User: The target is a TnsA endonuclease N-terminal domain-containing protein from a Candidatus Aenigmatarchaeota archaeon: MRLLSANTKRKKNRTVIIRRKKAKRHKELIEELYNFEYKTPFTAIGLELETEKVVYRAKEPRMGKRRPDLLFVFEETKNTEEFKPYAASHDYSFLVVEIKTTPFMLYKSDKQLKEAVLWLKKYWPEFLKNQLNGYVNGFKRLWLWPLVFYKDEIGWPCVKFPSWCSEKMLLAERKY

The starting minibinder, our first parent sequence, is: MYEKIDSSNLSEENKEELKRMWRKLEEVAGPGEEPSPKNEEEEDEIAELWFDFTARVKKILESQ

Backbone model:
Amino acid sequence: MRLLSANTKRKKNRTVIIRRKKAKRHKELIEELYNFEYKTPFTAIGLELETEKVVYRAKEPRMGKRRPDLLFVFEETKNTEEFKPYAASHDYSFLVVEIKTTPFMLYKSDKQLKEAVLWLKKYWPEFLKNQLNGYVNGFKRLWLWPLVFYKDEIGWPCVKFPSWCSEKMLLAERKY
Amino acid sequence: MYEKIDSSNLSEENKEELKRMWRKLEEVAGPGEEPSPKNEEEEDEIAELWFDFTARVKKILESQ
């Protein structure tokens, strides 16, 4: 009788090695993005991410039942052609990012981001109070950028909106 | 992908190597750049082949 355990053990060892490599890569990308090492891909989708305007950042923030990989909250200054610096609105943007170690099966990130976004649309006052306490002091509008981050075949950083979204979203607006 | 490799300024030897590696990925994932893996084992294999491919691309580009 031949033993099949050697082939099964080799498959299991290969799977463990690959999953460790994926986890290590994913953690490295989280750290790199958290430390603002990639600005160019955001500019390509119309997002000017200025580190001085970031008022809050978190790894794996809890958003309902989901923990997206990263959150940045930054102040957006309304661009006008009139010179009125004080007239810039207190607009804040939430940049919610899922990080993929490969550019494949992005639909999984799309679903996770959708669930987090739906939670934020419903519970943003609670989120501001509990998680962002004191970091967003008054606002005119809250914007949301749900984004998937990955690297292409030559290692260049890329971002894209999830398949259910084509542009930033209005999360909240105060009427005065 | 094959068109991206062919249009590059890489040597013919490097182009053929990258095409062979991409064909291996297509054997698991199916043709094109939107693979549809059937289970977690295929997802892991696709990731391994992608890491091998991108590592080789990096080495080739660094040698130029």

Where do they meet?

Reply: The site combines a basic helical face of the target, from Arg14 to Lys22, with its Thr101 to Lys108 and Lys151 to Ile154 segments. All structures and binding outcomes here are computed, and none is measured. Mutated residues are always the binder's, and the partners they touch are the target's.

User: Glu33 grazes Phe104 and Pro35 rests against it. What do glutamate 33 to lysine and proline 35 to methionine do?

Reply: The pair is predicted to be neutral, so the parent sequence stays. Met35 still meets Phe104, apparently an adequate nonpolar substitute, while Lys33 finds no lasting partner.

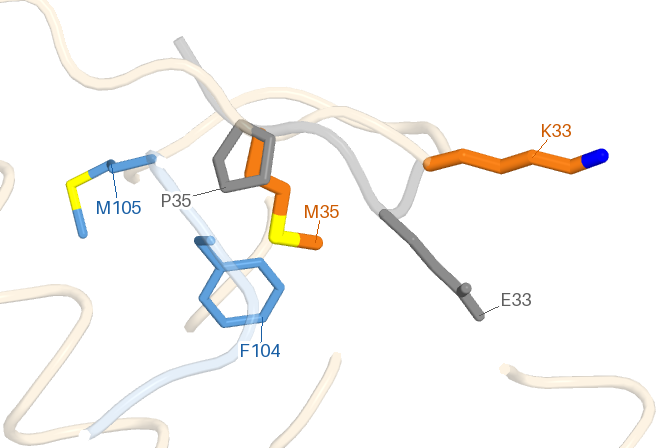
Proline 35 to methionine and glutamate 33 to lysine near Phe104 and Met105, with old side chains gray, new ones orange and target residues blue. The close-ups each come from a single predicted structure, whose polar contacts are dashed; the text follows the consensus of the predictions, so the two can differ.

User: Thr54 touches Glu153, and Leu61 skims Ile154. What about threonine 54 to alanine with leucine 61 to lysine?

Reply: Predicted binding is weaker. Ala54 keeps its contact, but Lys61 and the binder's Val57 both lose Ile154, so reduced nonpolar cover may be the cost.

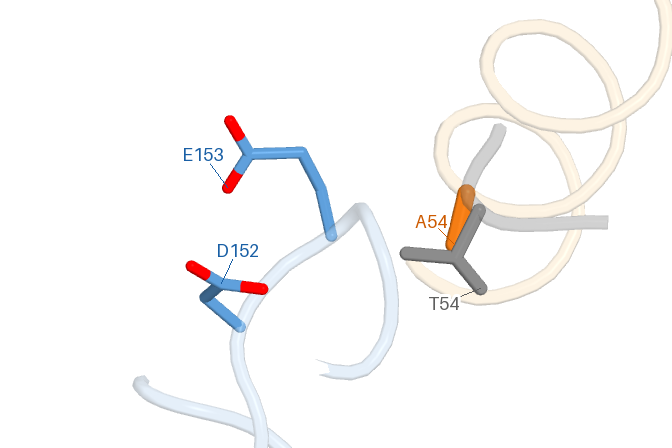
Threonine 54 to alanine near Asp152 and Glu153.

User: In the binder's third helix, Trp50 spans Thr102, Pro103, Phe104, Asp152 and Glu153, while Phe51 meets Lys21, Lys22, Thr101 and Thr102. And tryptophan 50 to tyrosine with phenylalanine 51 to tryptophan?

Reply: This variant is predicted to bind much worse. Both new rings hydrogen-bond to target backbone, but Tyr50 loses Asp152. Ring shape may matter more than added bonds.

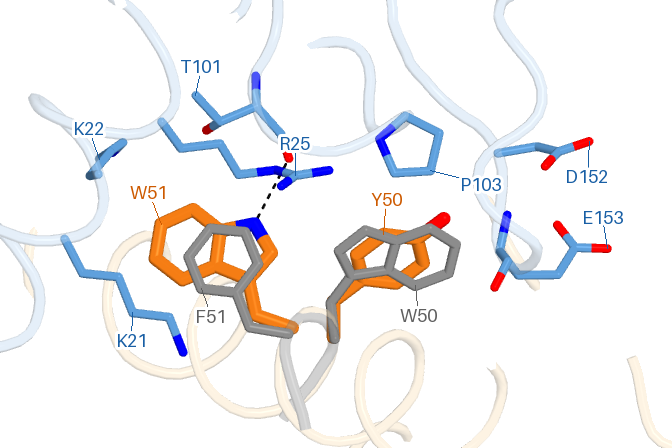
Tryptophan 50 to tyrosine and phenylalanine 51 to tryptophan among Lys21, Thr101, Pro103 and Glu153.

User: Met1 touches Glu153, and Glu43 touches Met105 and forms a salt bridge with Lys108. What follows methionine 1 to leucine and glutamate 43 to glutamine?

Reply: Predicted binding is essentially unchanged. Leu1 keeps Glu153, and Gln43 hydrogen-bonds to Lys108, which seems to replace the charge pair adequately.

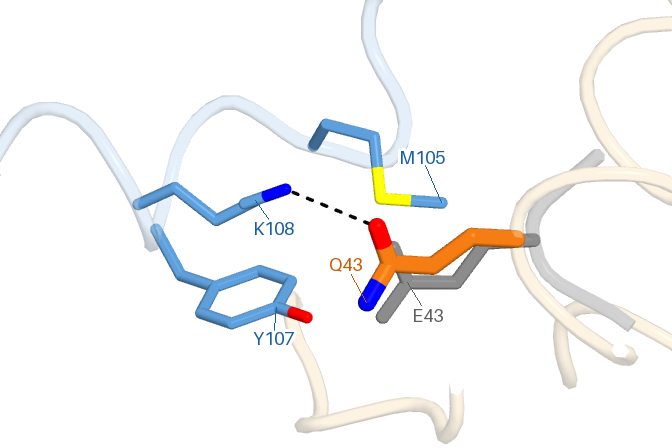
Glutamate 43 to glutamine near Met105 and Lys108.

User: Loop residue Pro37 lies against Met105, and Glu41 pairs with Lys11. How about proline 37 to glycine and glutamate 41 to glutamine?

Reply: Predicted binding is stronger, and this becomes the parent sequence. Gly37 has no stable partner and Gln41 only brushes Lys11, so their own contacts don't explain it. A slight resettling may help, since the binder's Trp22 and Ala29 now reach Phe104, and its Phe53 reaches Glu153.

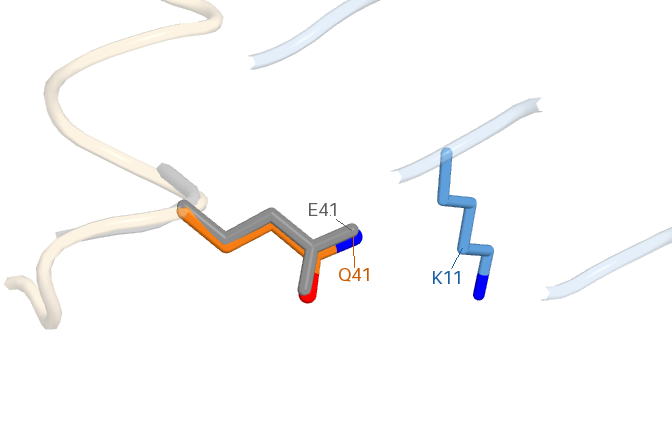
Glutamate 41 to glutamine near Lys11.

User: Glu33 now has no regular partner, and Trp50 spans Thr102 to Phe104, Asp152 and Glu153. What of glutamate 33 to valine with tryptophan 50 to phenylalanine?

Reply: Predicted binding falls sharply. Val33 grazes Phe104, and Phe50 keeps all of tryptophan's partners, but the smaller ring may fill the space less well.

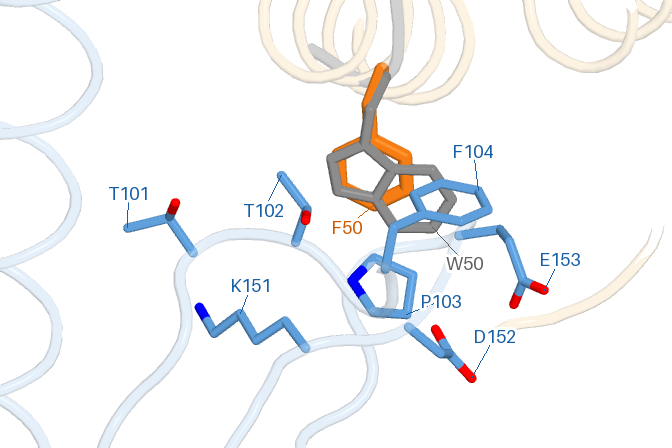
Tryptophan 50 to phenylalanine near Pro103, Phe104 and Glu153.

User: Asp44 touches Ile18 and pairs with Arg19 and Lys22. What if aspartate 44 to lysine accompanies tryptophan 50 to tyrosine?

Reply: The combination is predicted to be strongly deleterious, with no reliable pose. Lysine would plausibly repel this basic face, though losing tryptophan could also be responsible.

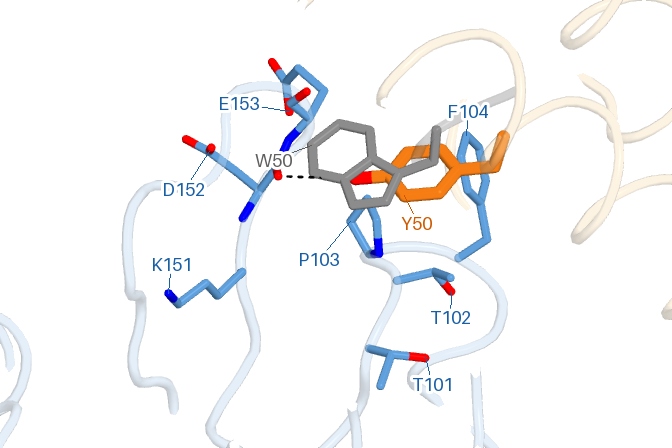
Tryptophan 50 to tyrosine near Pro103, Phe104 and Glu153.

User: Glu43 pairs with Lys108, and Phe53 leans on Glu153. And glutamate 43 to glutamine with phenylalanine 53 to tyrosine?

Reply: Predicted binding is far weaker. Gln43 again hydrogen-bonds to Lys108, and Tyr53 bonds to the Glu153 backbone. Gln43 is tolerated in an earlier variant, so suspicion falls on Tyr53, though its contacts show no cause.

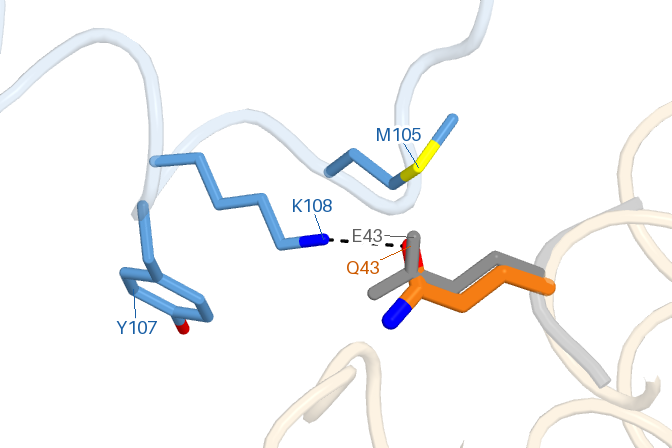
Glutamate 43 to glutamine beside Met105, Tyr107 and Lys108.

User: Ala29, in the second helix, touches Phe104, and Glu34 skims Tyr107. What about alanine 29 to valine and glutamate 34 to glycine?

Reply: Together they are predicted to be neutral. Both contacts persist, suggesting room for valine and little contribution from the glutamate.

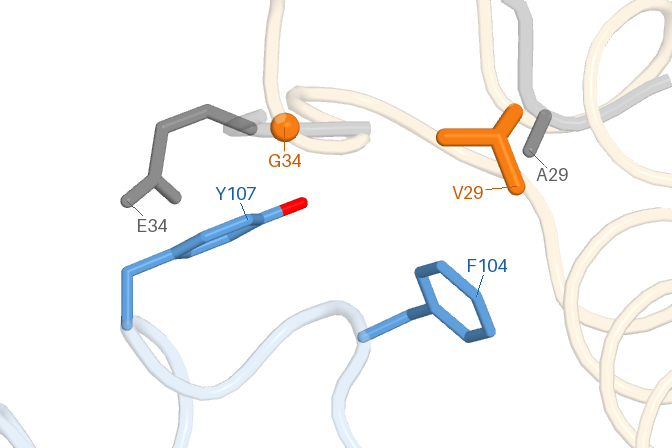
Alanine 29 to valine and glutamate 34 to glycine near Phe104 and Tyr107.

User: Phe51 lies against Lys21, Lys22, Arg25 and Thr101, and Val57 against Ile154. How do phenylalanine 51 to leucine and valine 57 to arginine fare?

Reply: They are predicted to bind much worse. Leu51 loses Thr101, and although Arg57 still meets Ile154, the binder's Leu61 no longer does. Either losing the flat ring or putting charge beside isoleucine could hurt.

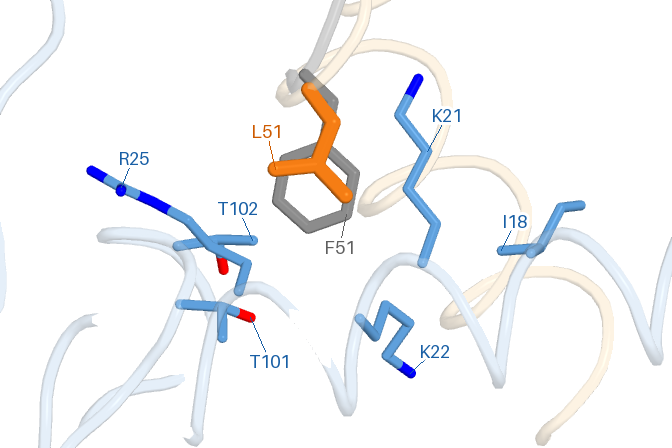
Phenylalanine 51 to leucine near Lys21, Lys22, Arg25 and Thr101.

User: Pro35 touches Phe104, and Phe53 touches Glu153. What comes of proline 35 to glutamate with phenylalanine 53 to valine?

Reply: Predicted binding is much weaker. No trustworthy pose emerges, so contacts cannot say which mutation matters.

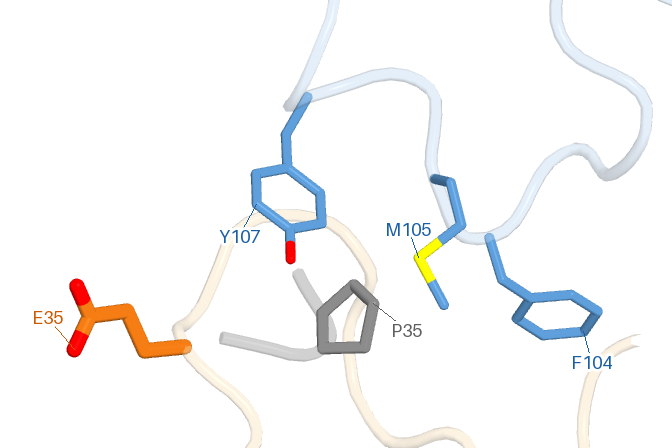
Proline 35 to glutamate near Phe104, Met105 and Tyr107, with the variant overlaid on the parent's pose.

User: Glu45 only brushes Arg14. What if proline 35 to glutamate comes with glutamate 45 to leucine instead?

Reply: Predicted binding holds level. Glu35 trades Phe104 for hydrogen bonds involving Met105 and Tyr107, while Leu45 has no lasting contact. This points to Val53 as the previous variant's likely problem.

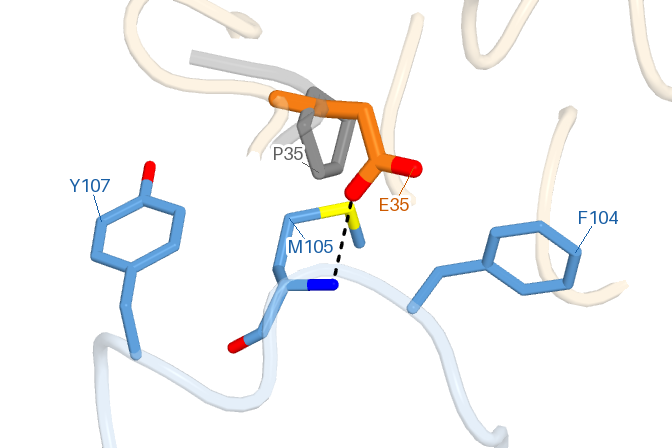
Proline 35 to glutamate beside Phe104, Met105 and Tyr107.

User: Pro35 meets Phe104, and Ala47 meets Lys22. And proline 35 to phenylalanine with alanine 47 to proline?

Reply: That is predicted to be highly deleterious. Phe35 keeps Phe104 and Pro47 adds Thr102, but the salt bridges from Glu40 to target Arg19 and Asp44 to target Lys22 vanish. Proline may distort the binder's third helix.

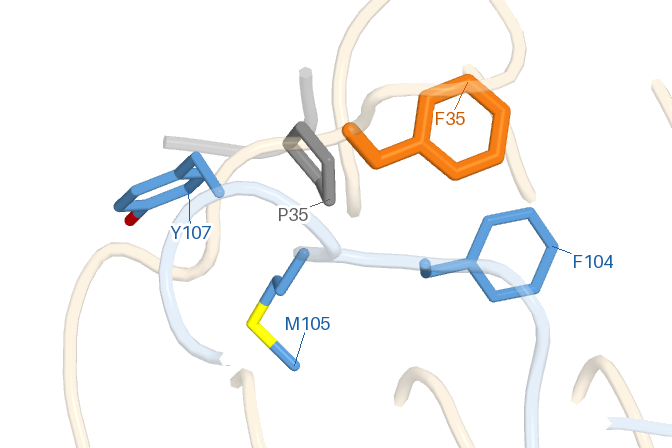
Proline 35 to phenylalanine near Phe104 and Met105.

User: Asp44 pairs with Arg19 and Lys22, while Ile46 touches Phe104 and Met105. What about aspartate 44 to glutamine and isoleucine 46 to leucine?

Reply: Predicted binding drops steeply. Both new residues only graze the target, so lost salt bridges and looser nonpolar packing are each plausible causes.

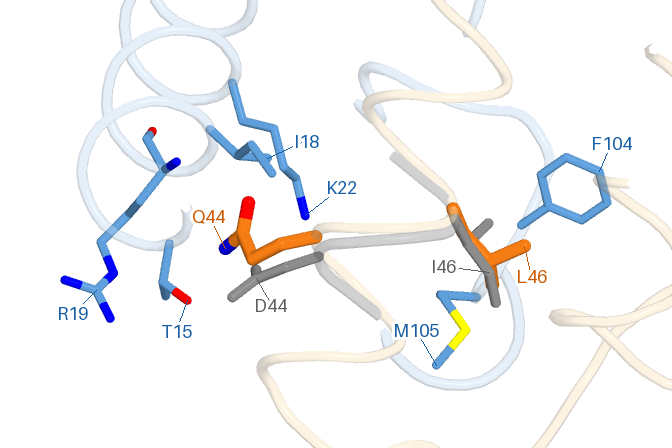
Aspartate 44 to glutamine and isoleucine 46 to leucine near Arg19, Lys22, Phe104 and Met105.

User: Ala47 touches Lys22, and Glu48 touches Ile18 and pairs with Arg14. What do alanine 47 to glutamate and glutamate 48 to lysine do?

Reply: The result is predicted to be neutral. Glu47 adds Thr102 and a hydrogen bond to Thr101, perhaps offsetting Lys48's like charge beside Arg14 and the loss of Asp44's bridge to Lys22.

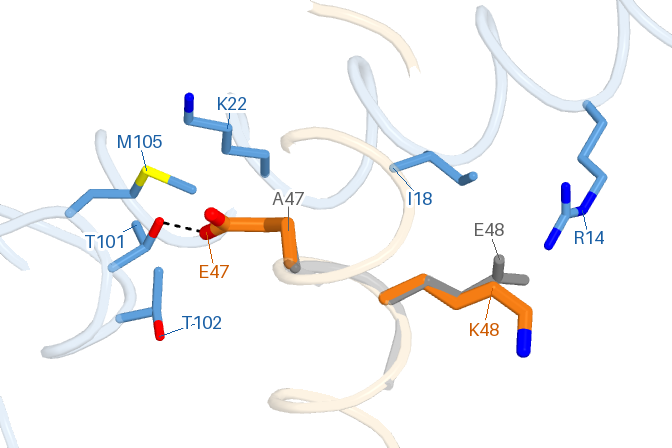
Alanine 47 to glutamate and glutamate 48 to lysine near Arg14, Lys22 and Thr101.

User: Lys4, in the first helix, pairs with Glu153, as Glu48 does with Arg14. And lysine 4 to valine with glutamate 48 to glutamine?

Reply: This is predicted to bind far worse, without a dependable pose. Since position 48 accepts lysine in the previous variant, losing Lys4 is the likelier cause.

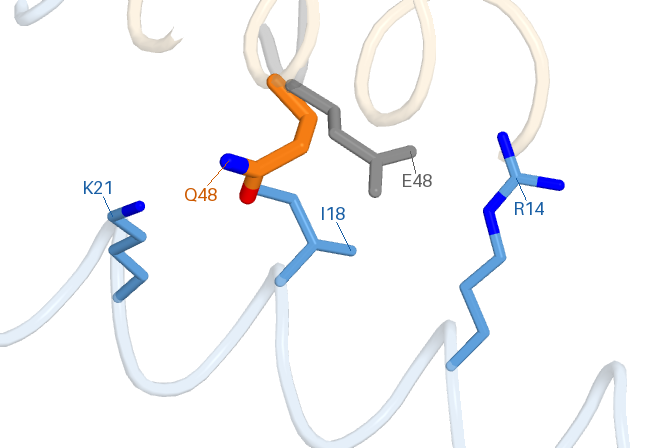
Glutamate 48 to glutamine near Arg14 and Ile18, with the variant overlaid on the parent's pose.

User: Glu43 pairs with Lys108, and Trp50 reaches from Thr102 to Glu153. How about glutamate 43 to aspartate with tryptophan 50 to tyrosine?

Reply: Predicted binding is much weaker. Asp43 keeps the salt bridge. Tyr50 hydrogen-bonds to the Lys151 and Glu153 backbone but no longer packs against Asp152 or Glu153, again suggesting that tryptophan's broad ring matters.

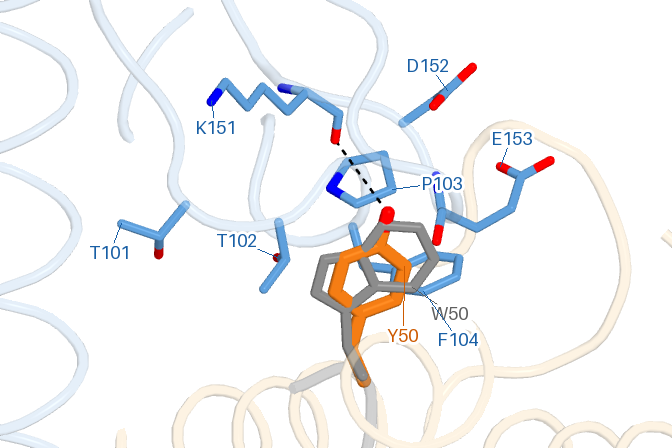
Tryptophan 50 to tyrosine near Lys151, Asp152 and Glu153.

User: Lys4 pairs with Glu153, and Asp44 with Arg19 and Lys22. What about lysine 4 to phenylalanine and aspartate 44 to lysine?

Reply: The pair is predicted to be severely deleterious, and no convincing pose forms. Removing one charge match and reversing another probably undermines both sides of the site.

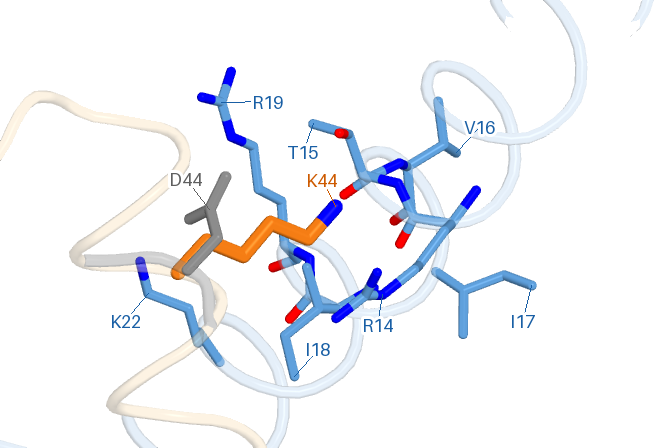
Aspartate 44 to lysine near Arg19 and Lys22, with the variant overlaid on the parent's pose.

User: In the loop, Glu34 skims Tyr107 and Gly37 has no steady partner. What follows glutamate 34 to phenylalanine and glycine 37 to proline?

Reply: This variant is predicted to bind better and becomes the parent sequence. Phe34 covers Pro103 and Phe104, while the restored Pro37 and the binder's Ser36 meet Tyr107. Burying more of this nonpolar patch probably helps, though neither mutation is tested alone.

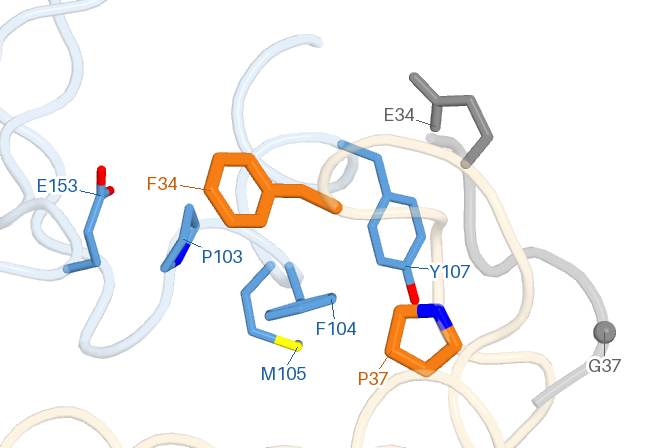
Glutamate 34 to phenylalanine and glycine 37 to proline near Pro103, Phe104 and Tyr107, with the old binder overlaid on the new pose.

User: Which design is best overall?

Reply: That last one, which keeps only glutamate 34 to phenylalanine and glutamate 41 to glutamine relative to the start. It is predicted to bind far better, with a confidently modelled interface: MYEKIDSSNLSEENKEELKRMWRKLEEVAGPGEFPSPKNEQEEDEIAELWFDFTARVKKILESQ

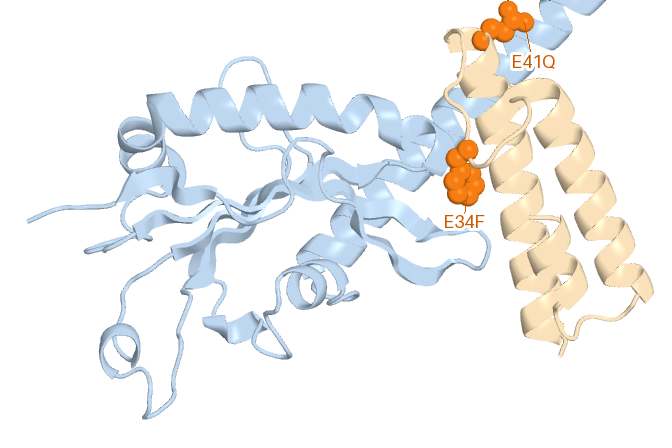
The final complex, with the target pale blue, the binder pale orange and side chains differing from the start as orange spheres.

User: What does this target want from a binder?

Reply: Mutations come in pairs, so individual roles are inferred. The predictions favor Trp50 between the target's Pro103 and Glu153 segments, with phenylalanine at binder positions 51 and 53. They favor nonpolar cover from Phe34 and Ile46 on target Phe104, Pro37 on Tyr107, and Val57 and Leu61 on Ile154. Charges should match, with the binder's Asp44 facing Arg19 and Lys22 and its Lys4 facing Glu153. Binder positions 35 and 43 appear more forgiving.

The predictions argue against smaller rings at 50, losing the charge at 4 or 44, proline within the third helix, and charged residues beside target Ile154. Extra hydrogen bonds do not appear to make up for altering the central aromatic residues.